Side-chain replacements in a nanobody directed at Ac120

The target is Ac120 from an unclassified Alphabaculovirus, possibly one domain of it.

Target sequence: MNRSVERKEAVYLAQTFEAIGYISRAIECYTMAINFSSDANHNDIEMYKQKILDLRAKKMGESKKQQRNLNSFVLIR

Starting nanobody, numbered sequentially along the chain: QVQLVESGGALVQPGGSLRLSCAASGFTFGPAVFRWYRQAPGKEREWVAGMRVLDGDTSYEDSVKGRFTISRDDARNTVYLQMNSLKPEDTAVYYCNVLTAGQYWGQGTQVTVSS

The two are predicted to dock like this:
Amino acid sequence: MNRSVERKEAVYLAQTFEAIGYISRAIECYTMAINFSSDANHNDIEMYKQKILDLRAKKMGESKKQQRNLNSFVLIR
Amino acid sequence: QVQLVESGGALVQPGGSLRLSCAASGFTFGPAVFRWYRQAPGKEREWVAGMRVLDGDTSYEDSVKGRFTISRDDARNTVYLQMNSLKPEDTAVYYCNVLTAGQYWGQGTQVTVSS
Repeated sequence: MNRSVERKEAVYLAQTFEAIGYISRAIECYTMAINFSSDANHNDIEMYKQKILDLRAKKMGESKKQQRNLNSFVLIR
Repeated sequence: QVQLVESGGALVQPGGSLRLSCAASGFTFGPAVFRWYRQAPGKEREWVAGMRVLDGDTSYEDSVKGRFTISRDDARNTVYLQMNSLKPEDTAVYYCNVLTAGQYWGQGTQVTVSS
């Protein structure tokens, strides 16, 4: 299976969820990006881990305000 | 719960065309990538094509580029794979897949390209 395509797709999704404020989903997508990575991608893996740590810190700050807003589904219908 | 149902698989002659459909339910549009995979007997499942939901950006595996087209109908929540100039090597079970903050698979539809 082509893991490079899957890794890049997961990163795209992570960045997109982060940009629209869906912090929990962004974390899940960076986690998928790590899972699609190999030892040859170790610099990328460390970057994904750092992104996850940063996002978790942001989520903890927001959980004291309104956690529900971050769990909304994308669905409108 | 996300459900994906493929249809349109058939027996077709070399050089023929076929359109596969993937109806999605329990899922609404947002950040996601729709993908088609295929698996020939005795081989590993392989990525064939993908489409980013939000901007419509598409990508294709080299052996199908120029012959296959992924598209969608947002109103019907359905993704298509138009397959032209079919070859015997395209014979496989074709799977629809969506990647979002999770990954979901359909049950597959059989495409057979044979005289």

All structures and outcomes described here are computed, not measured.

Trial 1. The starting design, the initial baseline, receives Val33Leu in CDR1 and Arg52Leu and Leu54Ile in CDR2. Val33 packs against target Glu9, Tyr12 and Leu13, Arg52 lies against Tyr12, and Leu54 grazes Tyr12 and Thr16. The variant is predicted to bind far more weakly and is dropped. It has no reliable pose, so crowding at 33 and loss of the arginine are only possible causes.

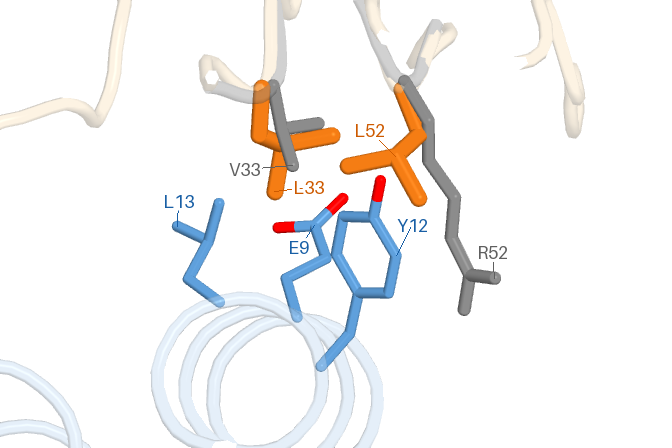
Val33Leu and Arg52Leu on the baseline pose near target Glu9, Tyr12 and Leu13, with old side chains gray, new ones orange and target residues blue. Throughout, dashed lines are the polar contacts of just the one model drawn; the text goes by what most predictions agree on, which may be fewer bonds.

Trial 2. Arg52Asp and Gly56Asp in CDR2 accompany Ala101Gly in CDR3. Arg52 rests on target Tyr12, Gly56 has no steady partner, and Ala101 meets target Phe17, Arg25 and Glu28. This design scores far below the baseline and is discarded. Its placement is uncertain, but added negative charge near target Glu9 and loss of the alanine methyl could both contribute.

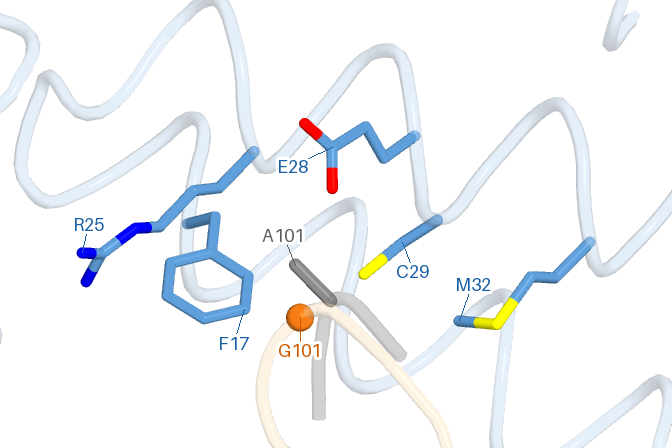
Ala101Gly on the baseline pose, with target Phe17, Arg25 and Glu28.

Trial 3. The replacements are Pro31Asp and Val33Leu in CDR1 and Thr100Leu in CDR3. Pro31 packs on target Thr16, Phe17 and Ile20, Val33 on Glu9, Tyr12 and Leu13, and Thr100 brushes Leu13, Phe17, Cys29 and Met32. By the model, binding becomes much less likely, and the baseline stands. No dependable complex emerges. A carboxylate probably suits the largely nonpolar patch at 31 poorly, although either leucine may share responsibility.

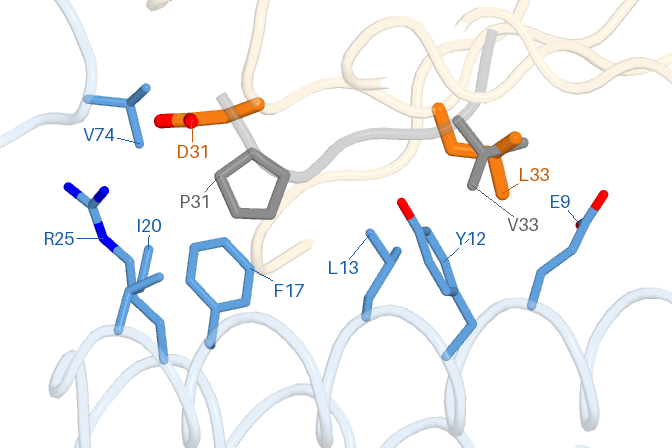
Val33Leu and Pro31Asp on the baseline pose, with target Tyr12, Leu13, Phe17 and Ile20.

Trial 4. Thr28Ser alters a CDR1 residue with no lasting target contact. The variant scores about level with the baseline and is not kept. Serine also finds no partner, so the missing methyl group appears to matter little.

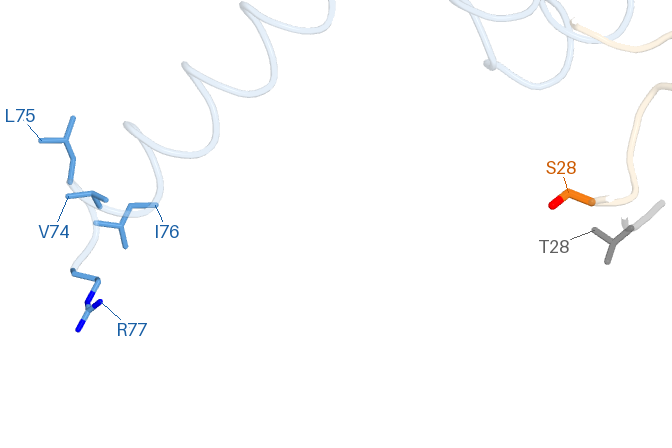
Thr28Ser with target Val74, Leu75, Ile76 and Arg77.

Trial 5. Arg52Asn is paired with Ala101Arg. The original side chains contact target Tyr12 and the Phe17, Arg25 and Glu28 patch, respectively. Together they are predicted to weaken binding greatly, and neither is retained. The pose is unresolved. Asparagine lacks arginine's reach and charge, while the new Arg101 might be repelled by target Arg25 despite the neighboring Glu28.

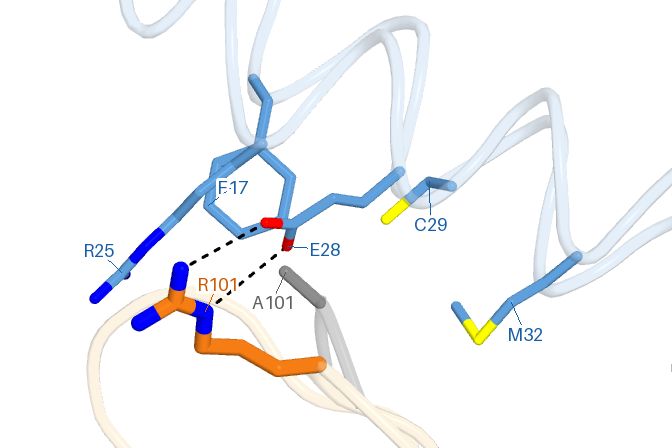
Ala101Arg with target Phe17, Arg25 and Glu28.

Trial 6. Thr28Phe joins Val33Leu and Thr100Leu. Thr28 has no steady contact, Val33 sits against target Glu9, Tyr12 and Leu13, and Thr100 skims the surface around Phe17. The design scores far below the baseline and is set aside without a credible pose. It shares both leucines with trial 3, suggesting that at least one fits badly.

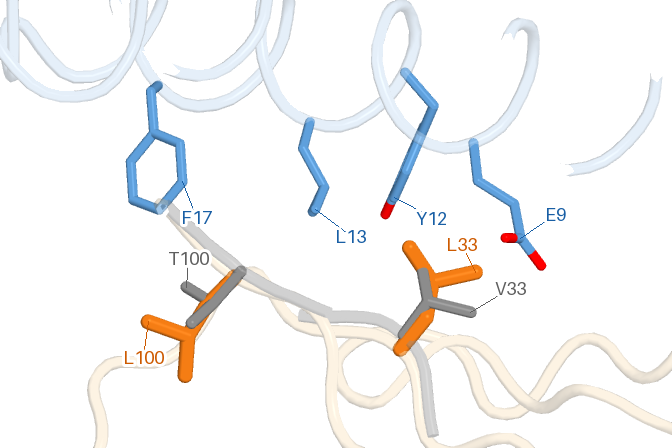
Val33Leu and Thr100Leu with target Glu9, Tyr12, Leu13 and Phe17.

Trial 7. Asp55Glu in CDR2 is combined with Gln103Glu in CDR3. Asp55 only grazes target Tyr12, and Gln103 has no regular partner. The variant is predicted to bind more tightly and becomes the baseline. Glu55 packs on Tyr12 and hydrogen-bonds to it, presumably because an extra methylene extends its reach. Glu103 forms a salt bridge with target Arg3, while binder Arg35 stops packing on target Glu9. Either replacement could account for the gain.

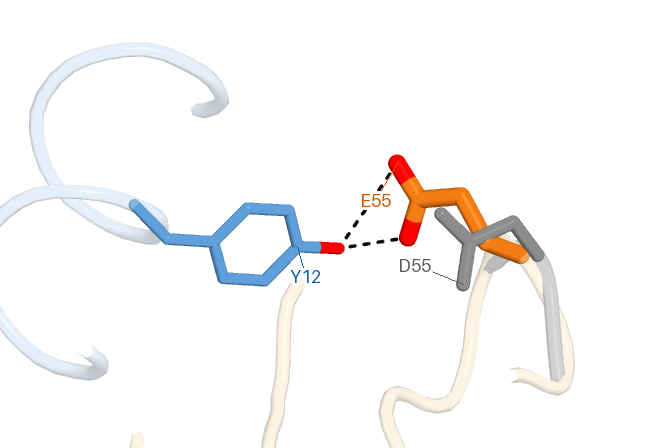
Asp55Glu beside target Tyr12.

Trial 8. Pro31Val and Arg35Met in CDR1 come with Leu99Ile in CDR3. Pro31 covers target Thr16, Phe17 and Ile20, Arg35 lies near the like charge of target Arg3, and Leu99 packs on Glu9, Leu13, Met32 and Phe36. By the model, the variant is far less likely to bind, and it is dropped. No pose is trustworthy. Any relief of repulsion may be outweighed by losing proline's rigidity or by branching close to the backbone at 99.

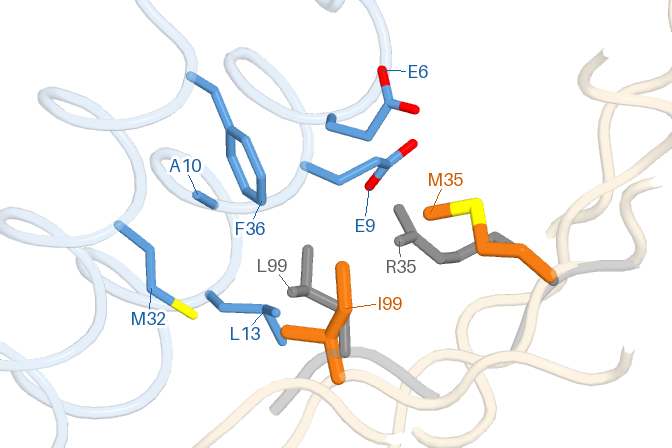
Leu99Ile and Arg35Met on the baseline pose, with target Glu9, Leu13, Met32 and Phe36.

Trial 9. Ala101Tyr enlarges a CDR3 residue that, in the current baseline, touches target Arg25 and Glu28. This replacement is predicted to strengthen binding and is carried forward. Tyr101 keeps both contacts and also reaches Phe17. Its ring probably covers more of the aromatic and aliphatic surface here, while its hydroxyl is compatible with charged surroundings.

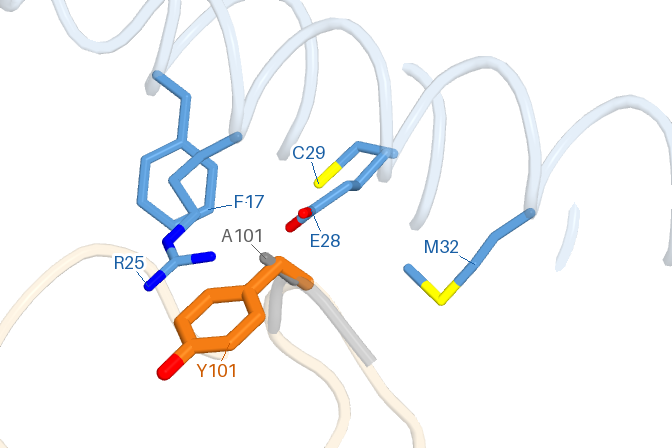
Ala101Tyr with target Phe17, Arg25 and Glu28.

Trial 10. Glu55Leu and Tyr101Gly replace the hydrogen-bond partner of target Tyr12 and the ring lying against target Phe17, Arg25 and Glu28. The result scores far below the baseline, which is retained. Although the pose is undetermined, leucine cannot make that hydrogen bond and glycine has no side chain to pack, so both losses plausibly count.

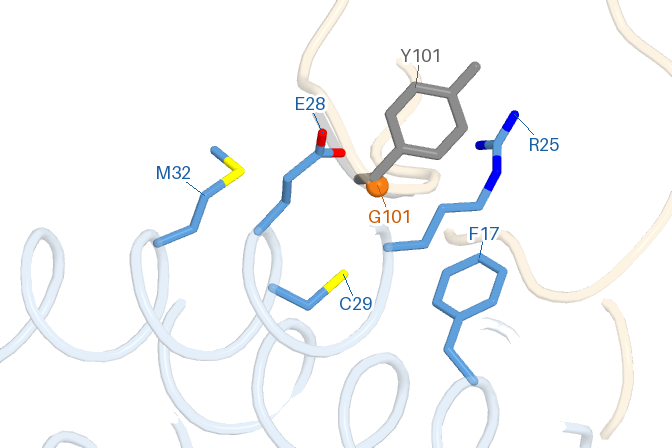
Tyr101Gly with target Phe17, Arg25 and Glu28.

Trial 11. CDR3 receives Leu99Met, Thr100Ile and Gly102Leu. Leu99 packs on target Glu9, Leu13, Met32 and Phe36, Thr100 lightly touches Leu13, Phe17, Cys29 and Met32, and Gly102 brushes Met32. The design is predicted to bind more tightly and becomes the baseline. Met99 keeps leucine's partners and adds target Ala10, Ile100 packs on Phe17, and Leu102 still only brushes Met32. Binder framework Glu44 now meets target Met1, and binder Arg35 is no longer close to target Arg3. Tyr101 loses its Phe17 contact and Glu103 its salt bridge. Better nonpolar packing by flexible methionine and by isoleucine, branched like threonine, is a likely reason, though no single replacement can be credited.

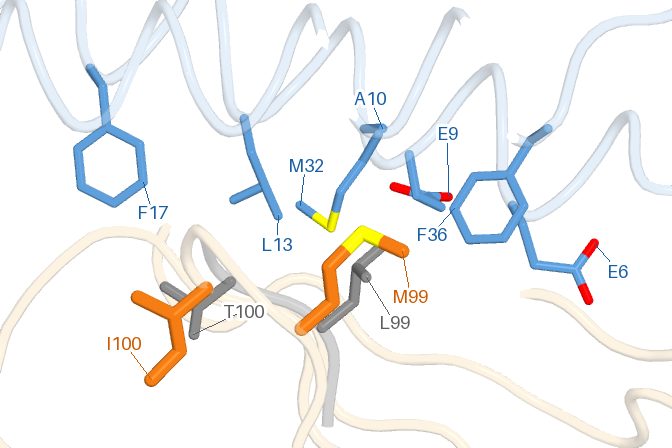
Leu99Met and Thr100Ile with target Ala10, Leu13, Phe17, Met32 and Phe36.

Trial 12. Arg52His, Ile100Leu and Tyr101Leu are made together. Arg52 now forms a salt bridge with target Glu9 besides packing on Tyr12, Ile100 contacts Phe17, and Tyr101 contacts Arg25 and Glu28. Much weaker binding is predicted, and the variant is discarded. The model cannot place it reliably. Histidine, shorter and mostly neutral, is unlikely to sustain the salt bridge, and the leucines may also disturb CDR3 packing.

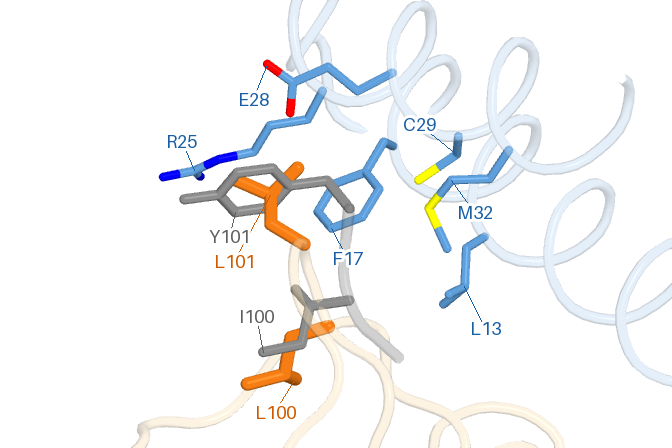
Tyr101Leu and Ile100Leu with target Phe17, Arg25 and Glu28.

Trial 13. Asp57Ala removes a CDR2 carboxylate with no steady target partner. Predicted binding is essentially unchanged, and the baseline keeps Asp57. Alanine likewise makes no lasting contact, consistent with a position outside the interface.

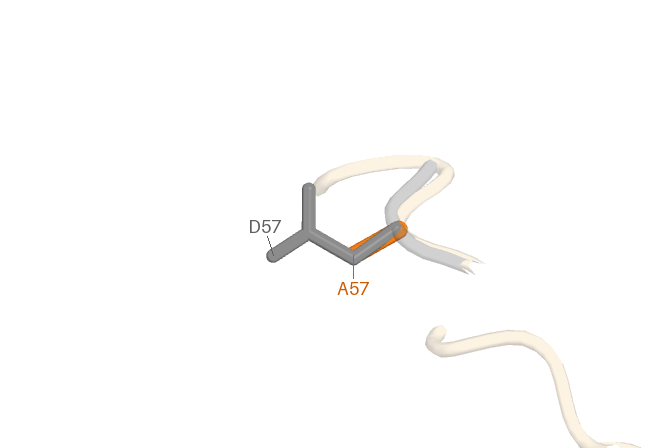
Asp57Ala, with no target residue near enough to draw.

Trial 14. Pro31Tyr changes the CDR1 residue resting on target Thr16, Phe17 and Ile20. The variant scores below the baseline and is not adopted. Tyr31 keeps all three partners. Elsewhere in the binder, Ile100 loses target Phe17, while Met99 gains target Glu6 and Glu103 gains target Phe36. The larger ring may shift the fit, or proline's constraint on the loop may be missed, but the contacts do not settle this.

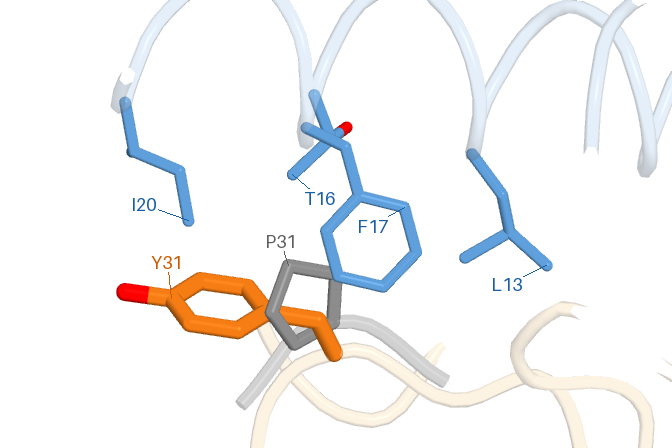
Pro31Tyr with target Thr16, Phe17 and Ile20.

Trial 15. The replacements are Arg52Glu, Glu55Asp and Glu103Lys. Arg52 pairs with target Glu9, both Arg52 and Glu55 engage Tyr12, and Glu103 grazes Met32 and Phe36. The model makes this variant far less likely to bind, so the baseline stays. No convincing pose results. Glu52 would face a like charge on Glu9, and the shorter Asp55 may fall short of Tyr12.

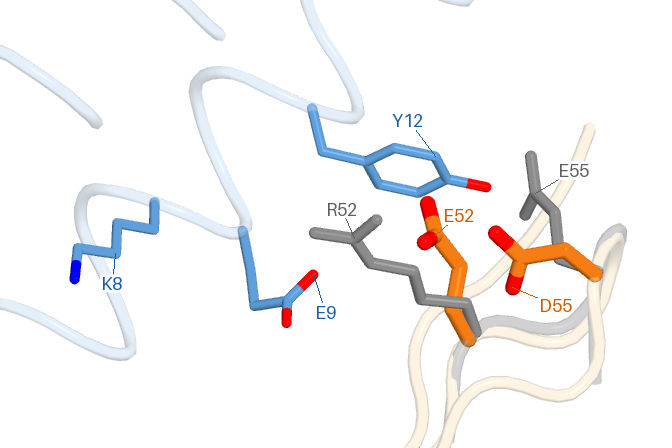
Arg52Glu and Glu55Asp on the baseline pose, with target Lys8, Glu9 and Tyr12.

Trial 16. Pro31Asn, Arg52Lys and Glu103Arg are combined. Pro31 packs on target Thr16, Phe17 and Ile20, Arg52 engages Glu9 and Tyr12, and Glu103 skims Met32 and Phe36. A large drop in binding is predicted, and the design, lacking a reliable pose, is rejected. Lysine preserves the charge at 52 but not arginine's flat guanidinium group. That shape may matter, although polar Asn31 or the charge reversal at 103 could equally be responsible.

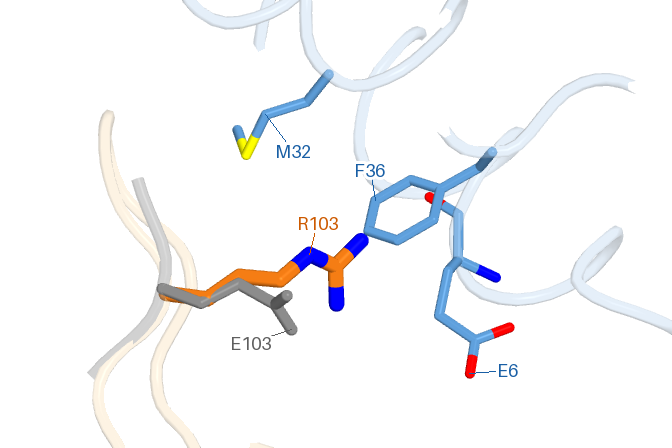
Glu103Arg on the baseline pose, with target Glu6, Met32 and Phe36.

Trial 17. Val33Leu is combined with Glu55Lys and Ile100Leu. Val33 lies against target Glu9, Tyr12 and Leu13, Glu55 hydrogen-bonds to Tyr12, and Ile100 packs on Phe17. The variant scores far below the baseline and is dropped, with its pose unresolved. Lysine cannot accept a hydrogen bond as glutamate does. Every variant with Leu33 or Leu100 fares badly, suggesting tight shape requirements, though neither is tested alone.

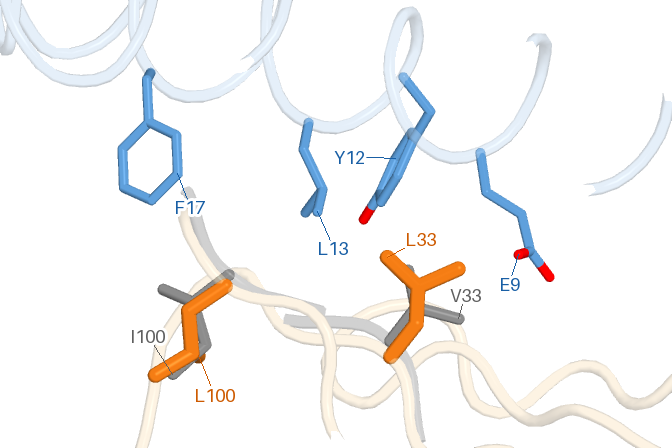
Val33Leu and Ile100Leu with target Glu9, Tyr12, Leu13 and Phe17.

The best design overall comes from trial 11 and carries Asp55Glu, Leu99Met, Thr100Ile, Ala101Tyr, Gly102Leu and Gln103Glu. It scores far above the starting design, and its interface is predicted with confidence.

Final sequence: QVQLVESGGALVQPGGSLRLSCAASGFTFGPAVFRWYRQAPGKEREWVAGMRVLEGDTSYEDSVKGRFTISRDDARNTVYLQMNSLKPEDTAVYYCNVMIYLEYWGQGTQVTVSS

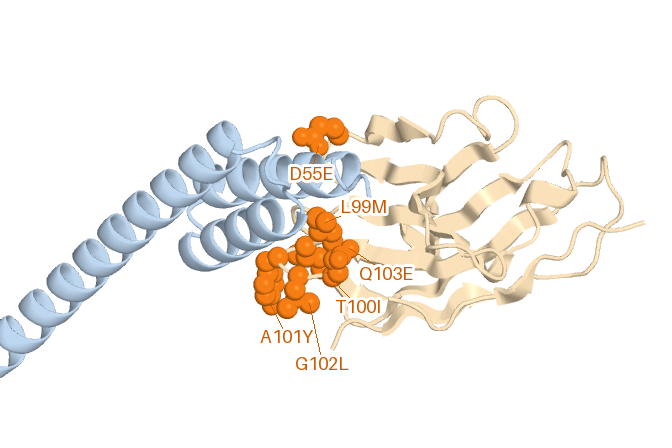
The final complex, with the target pale blue, the binder pale orange and side chains that differ from the start as orange spheres.

The predictions favor close nonpolar packing on the target's helices, bordered by specific polar contacts. In CDR1, compact Pro31 suits target Thr16, Phe17 and Ile20, and small Val33 fits against Glu9, Tyr12 and Leu13. In CDR2, Arg52 supplies a long, positive side chain for target Glu9 and Tyr12, and Glu55 reaches Tyr12 with a hydrogen bond. In CDR3, flexible Met99 spans target Glu9, Ala10, Leu13, Met32 and Phe36, branched Ile100 meets Phe17, and aromatic Tyr101 covers Arg25 and Glu28. Framework Tyr37 hydrogen-bonds to target Glu6, while Trp47 and Glu44 pack on target Val5 and Met1.

Modest replacements at binder positions 28 and 57 make little predicted difference. The predictions disfavor tyrosine at 31 and, on evidence from combined replacements only, other departures from Pro31, any loss of Arg52, leucine at 33 or 100, and glycine, leucine or arginine at 101.